Biochemist: Which surface of this acyl carrier protein from Pseudomonadota does our nanobody cover?

The target sequence is: MRNDNGDMPSKDQVIETVLDILVRITGLDEREQLSGATNPAKDLHVDTDDLSVFIAEVERHFHIDAPQVEWFGIDGTIESVSSLVLRHLSK

The starting nanobody, numbered sequentially along its chain, is: QVQLVESGGGLVQAGGSLRLSCAASGFTFSDYVEWWYRQAPGKEREWVAAIDSKTGEIWYADSVKGRFTISRDNAKNTVYLQMNSLKPEDTAVYYCNVKNLDNGYFGDMYWGQGTQVTVSA

Structural biologist: It covers a largely hydrophobic patch of helices and loops. Every structure and outcome here is computed, so the verdicts reflect predicted interfaces and no affinity is measured. The binder's W35, W47 and W59 gather around the target's V69, with W35 and W59 also reaching F72. From the binder's CDR3 loop, L101 and Y105 meet F72 too, F106 sits among target residues including L51, F54 and I55, and K99 and D108 make polar contacts.

Biochemist: What does the first mutation, K54E in the binder's CDR2, do?

Structural biologist: Computed binding is essentially unchanged. Neither lysine nor glutamate keeps a lasting contact with the target, which probably explains why reversing the charge matters so little. The starting design remains the baseline.

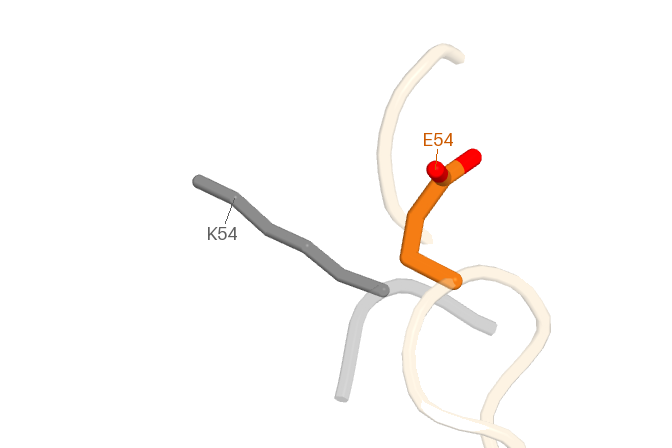
Close-up of K54E with the old side chain gray and the new one orange; target residues, blue in these close-ups, are too distant to appear here. In every panel, a dashed line is a polar contact in that particular model; the text counts only contacts that most of the models share.

Biochemist: And L101F, in CDR3?

Structural biologist: Computed binding goes down. Both side chains rest against the target's F72, but the neighbors shift. The binder's K99 gains contact with F72 and its F106 with A41, while Y105 loses its packing against Q68 and F106 leaves F54. The larger ring may nudge the loop out of its fit, and leucine stays.

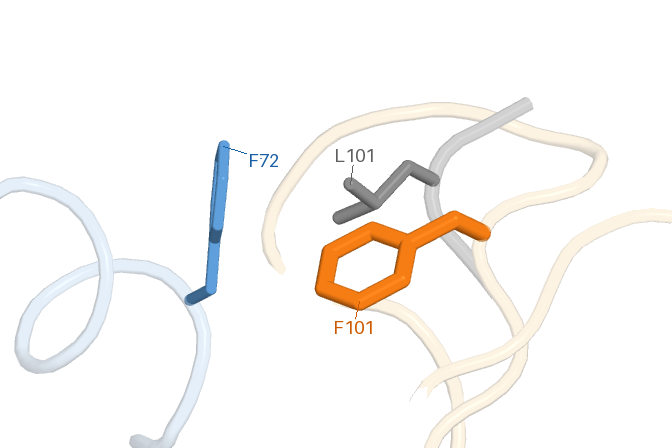
L101F beside the target's F72.

Biochemist: What about D108T, also in CDR3?

Structural biologist: Computed binding goes up sharply. Aspartate forms a salt bridge with the target's K42, whereas threonine only grazes that lysine, and the binder's M109 gains contact with I74. The contacts don't fully explain so large a gain. An exposed salt bridge can be worth little, since both charges must shed water to form it. D108T joins the baseline.

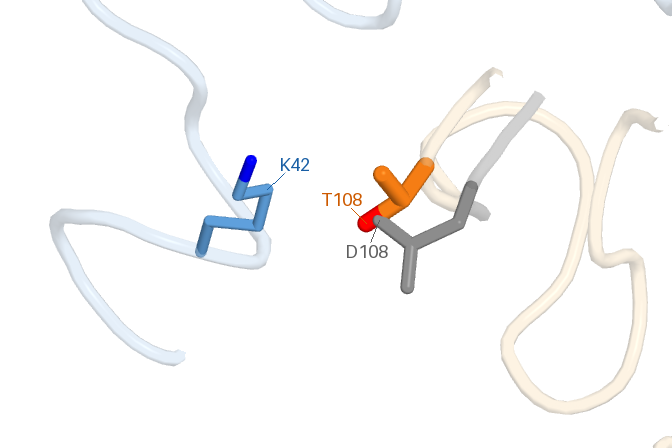
D108T with the target's K42.

Biochemist: How do K99W and L101Y fare together in CDR3?

Structural biologist: They send computed binding down steeply. In the baseline, K99 hydrogen bonds to the target backbone at F72 and I74, and L101 leans on F72. With both mutations the complex cannot be modelled reliably, so the new contacts are unknown. Two bulky rings might crowd this spot, but I can't divide the blame. Neither is kept.

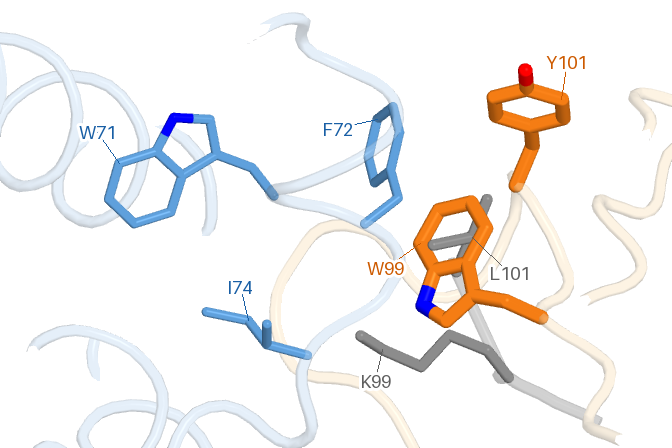
K99W and L101Y with the target's W71, F72 and I74.

Biochemist: What happens with Y105F and F106L, further along that loop?

Structural biologist: Computed binding goes down a long way. The binder's Y105 normally lies against I55, Q68, W71 and F72 and hydrogen bonds to Q68, while F106 occupies a hydrophobic pocket formed by P40, L51, F54, I55, I74, G76 and V81. The pair removes a hydroxyl and shrinks the pocket's occupant. No trustworthy arrangement emerges to show which matters more, and the baseline stands.

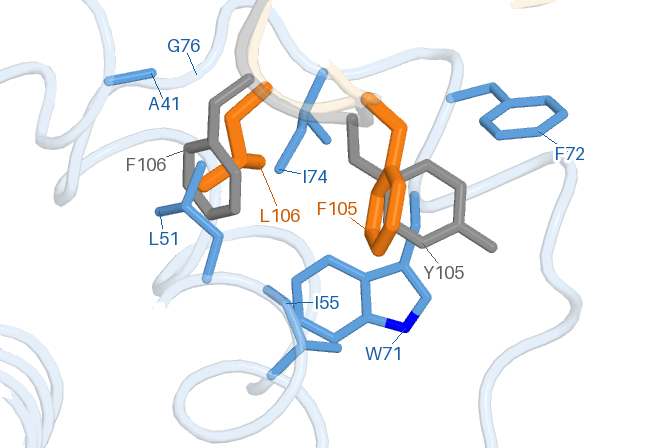
Y105F and F106L amid the target's A41, L51, I55, W71, F72, I74 and G76.

Biochemist: What does K99T do alone?

Structural biologist: It takes computed binding down. Threonine only brushes the target's F72 and seems too short to reach the backbone groups that lysine bonds to. The binder's W59 also loses F72, and F106 trades P40 for W71. A new backbone hydrogen bond from the binder's N103 to T48 apparently doesn't compensate, so we keep lysine.

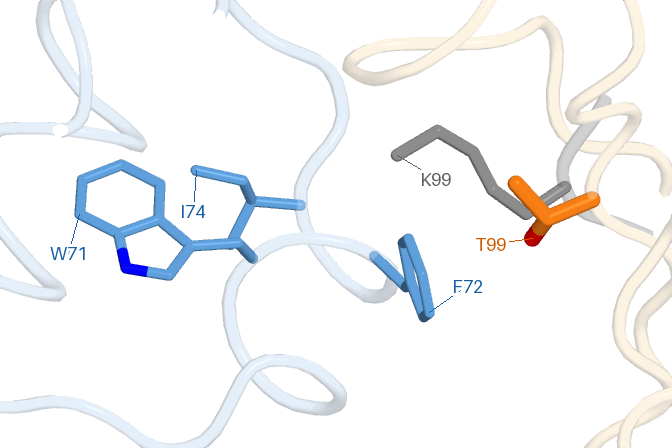
K99T near the target's W71, F72 and I74.

Biochemist: Suppose we combine V33Y in CDR1 with Y105K.

Structural biologist: Then computed binding goes down heavily. Tyrosine at 33 touches the target's F72, as valine does. Lysine at 105 keeps I55, W71, F72 and a hydrogen bond to Q68, but loses the packing against Q68. Contact with F72 is gained by the binder's K99 and lost by W59. Crowding around F72 or a charge on a greasy surface could be responsible; this round can't separate them. Both are dropped.

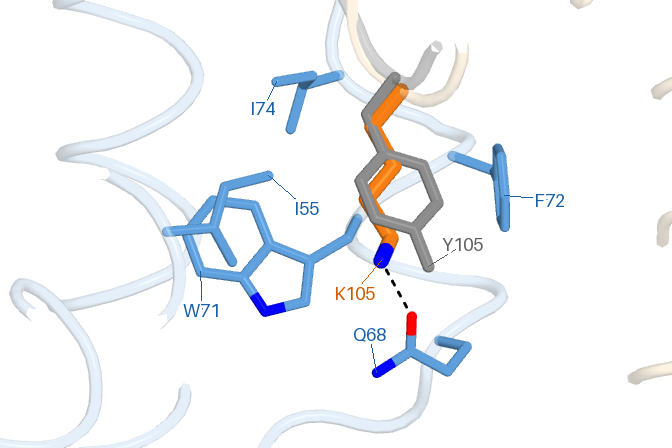
Y105K with the target's I55, Q68, W71, F72 and I74.

Biochemist: How about L101N?

Structural biologist: That brings a large fall in computed binding. Asparagine hardly reaches the target's F72, where leucine sits snugly, and the binder's V33 loses that ring too, although K99 gains it. A polar amide is probably a poor cover for an aromatic surface. Taken with L101F, this suggests that the position prefers a medium-sized hydrophobic side chain, and leucine remains.

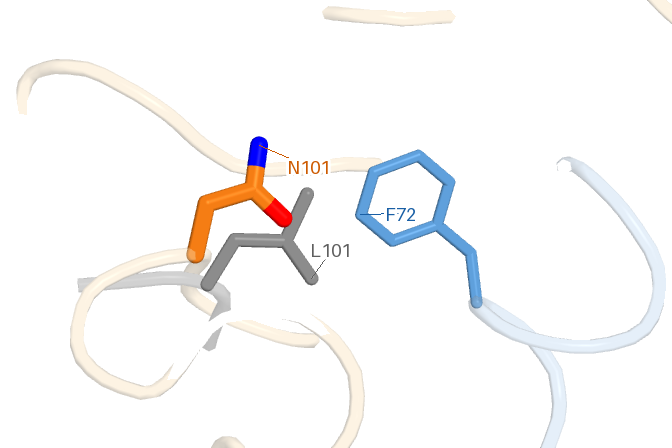
L101N next to the target's F72.

Biochemist: And K99R with N103R, both in CDR3?

Structural biologist: Down goes computed binding, by a wide margin. Arginine at 99 preserves the hydrogen bonds to the target backbone at F72 and I74. Position 103 goes from skimming T48 to making a backbone hydrogen bond with it. However, the binder's W59 loses F72, and F106 gives up P40 and V81 while gaining W71. I infer that the loop sits less well in the pocket, though either arginine could cause that. The baseline holds.

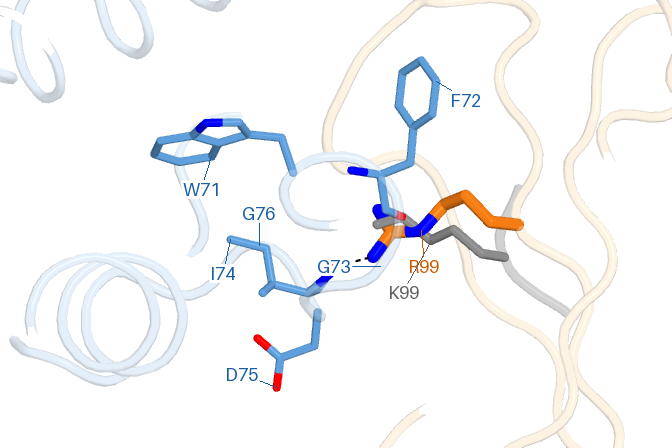
K99R alongside the target's W71, F72, G73, I74, D75 and G76.

Biochemist: What comes of F106I?

Structural biologist: Computed binding goes down drastically, and the prediction no longer settles on a dependable complex. Isoleucine is hydrophobic, but it is smaller and branches near the backbone. It probably cannot fill the target's pocket around L51, F54 and I55 as the flat phenyl ring does. We retain F106.

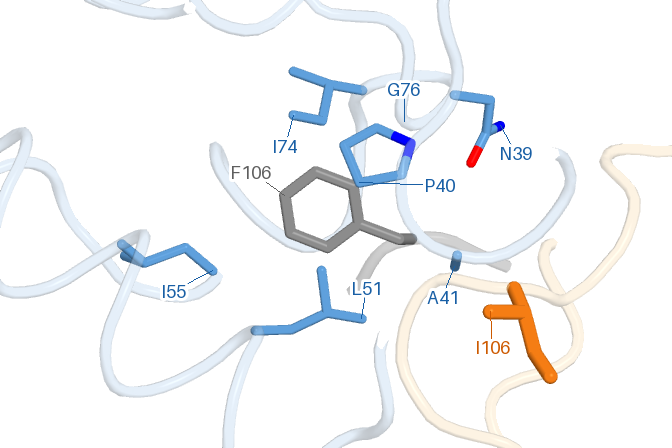
F106I among the target's N39, P40, A41, L51, I55, I74 and G76.

Biochemist: What if Y105G removes that side chain altogether?

Structural biologist: Computed binding goes far down. Glycine has only glancing contact with the target's W71, F72 and I74, and none with I55 or Q68. The binder's N103 picks up A41, seemingly little recompense. Glycine leaves a hydrophobic surface uncovered and may also loosen the loop, so it isn't carried forward.

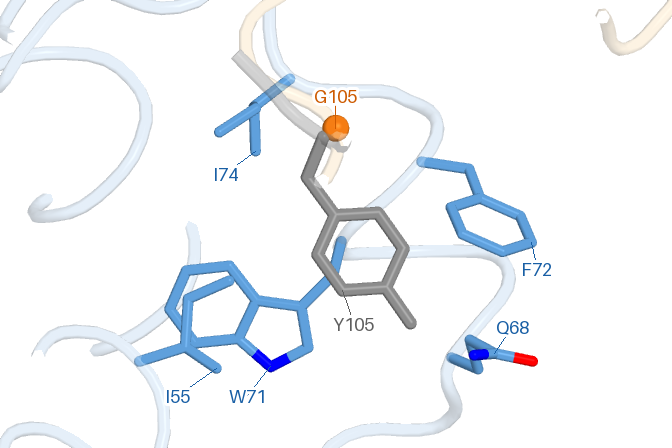
Y105G with the target's I55, Q68, W71, F72 and I74.

Biochemist: And Y105M at the same position?

Structural biologist: Computed binding holds about level. Methionine covers the target's I55, W71 and F72 as tyrosine does, but loses Q68, hydrogen bond included. Set beside glycine, this suggests that hydrophobic bulk matters here, while the aromatic ring and the bond to Q68 are dispensable. With no clear gain, the baseline keeps tyrosine.

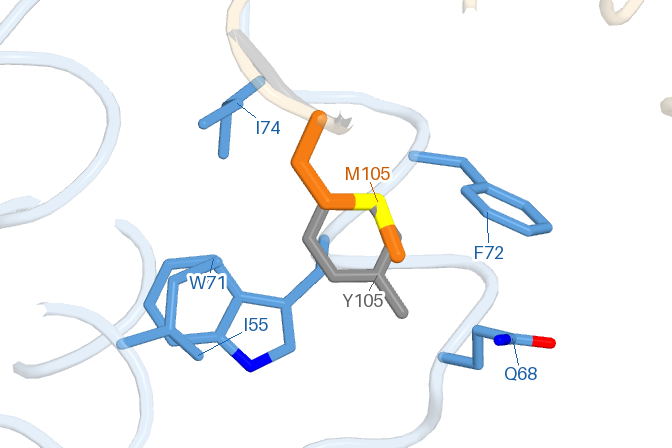
Y105M against the target's I55, Q68, W71, F72 and I74.

Biochemist: What is the result of D52R in CDR2 together with N100E in CDR3?

Structural biologist: Computed binding goes up. Aspartate at 52 scarcely meets the target's F72, whereas arginine lies against it, and its long side chain and flat, charged tip suit an aromatic ring. Position 100 has no persistent target contact before or after. The arginine offers the visible explanation, but neither mutation is tested alone. Both enter the baseline.

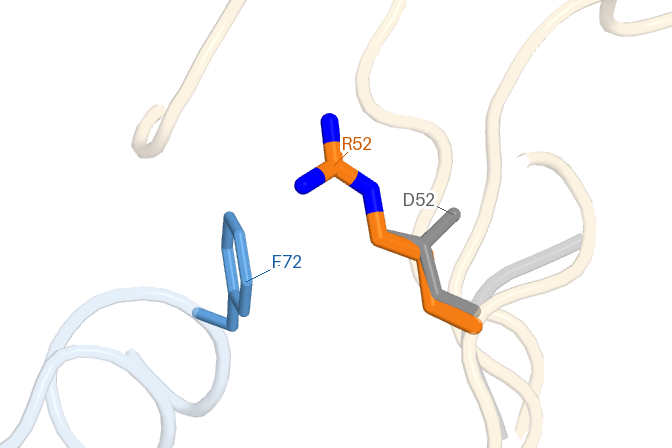
D52R beside the target's F72.

Biochemist: What does N103Y do in CDR3?

Structural biologist: It moves computed binding up. In this baseline the asparagine has no stable partner, while tyrosine settles against the target's A41 and K42. The binder's E100 now forms a salt bridge with K42, Y105 gains I74, and F106 makes a backbone hydrogen bond to N39. The ring plausibly extends the interface and steadies the surrounding loop. N103Y is carried forward.

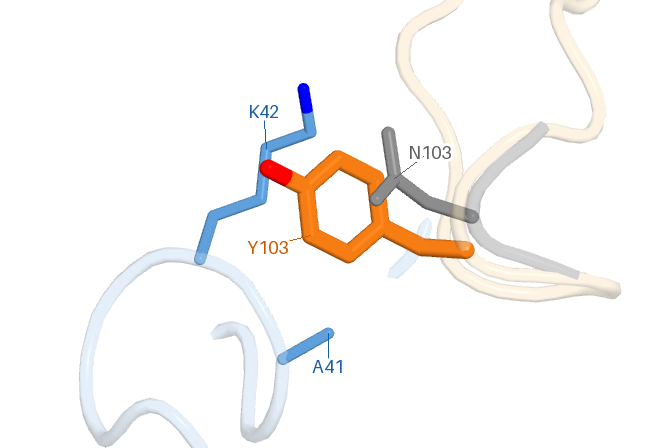
N103Y with the target's A41 and K42.

Biochemist: How does K99Y fare on that baseline?

Structural biologist: Computed binding goes down substantially. Tyrosine contacts the target's F72 but forfeits lysine's hydrogen bond to the I74 backbone. The binder's framework Y37 gains a bond to the G73 backbone, yet W59 loses F72, Y103 loses A41, and the E100 salt bridge to K42 breaks. Lysine stays: its slim shape and terminal amine seem to suit this spot together, since even the arginine variant, which keeps the bonds, does poorly.

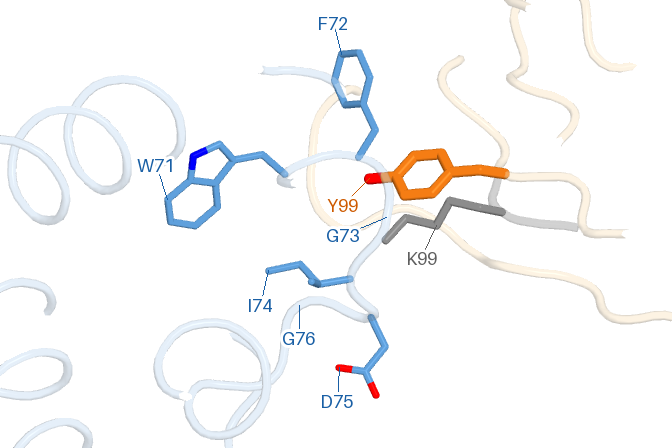
K99Y near the target's W71, F72, G73, I74, D75 and G76.

Biochemist: And F106Y, which adds just a hydroxyl?

Structural biologist: Computed binding goes down markedly. Tyrosine keeps the target's L51, I55, I74 and G76 and gains A41, but loses P40, F54, V81 and the backbone bond to N39. The binder's E100 and Y103 both lose their hold on K42. The pocket probably has neither room nor a polar partner for the hydroxyl, so phenylalanine stays.

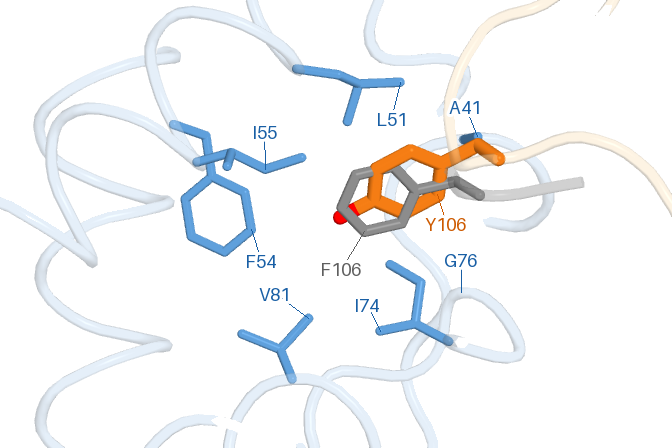
F106Y among the target's A41, L51, F54, I55, I74, G76 and V81.

Biochemist: Which design comes out best overall?

Structural biologist: The one carrying D52R, N100E, N103Y and D108T. Its computed binding is far above that of the start, and its interface is predicted with confidence.

Its sequence is: QVQLVESGGGLVQAGGSLRLSCAASGFTFSDYVEWWYRQAPGKEREWVAAIRSKTGEIWYADSVKGRFTISRDNAKNTVYLQMNSLKPEDTAVYYCNVKELDYGYFGTMYWGQGTQVTVSA

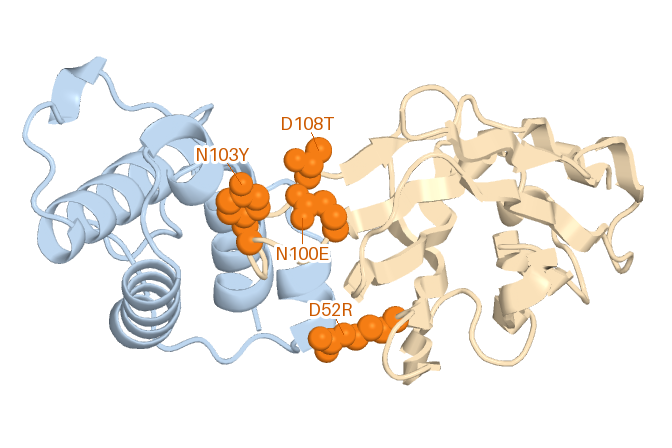
The whole final complex, with the target pale blue, the binder pale orange and the side chains that differ from the start as orange spheres.

Biochemist: So what does this target want from a binder?

Structural biologist: The predictions favor phenylalanine at binder position 106, filling the pocket around the target's L51, F54 and I55. Beside it, position 105 needs hydrophobic bulk, tyrosine or methionine, over I55, W71 and F72. Leucine at 101 suits the target's F72, and lysine at 99 reaches the I74 backbone. The binder's W35, W47 and W59 cover the area around V69, although they are never varied.

Near the target's K42, the predictions favor tyrosine at 103 and neutral threonine at 108, which hydrogen bonds to that lysine in the final model. Arginine at 52 and glutamate at 100 are favored as a pair. They argue against a smaller or more polar residue at 106, glycine at 105, an amide or a bulky ring at 101, and replacing the lysine at 99.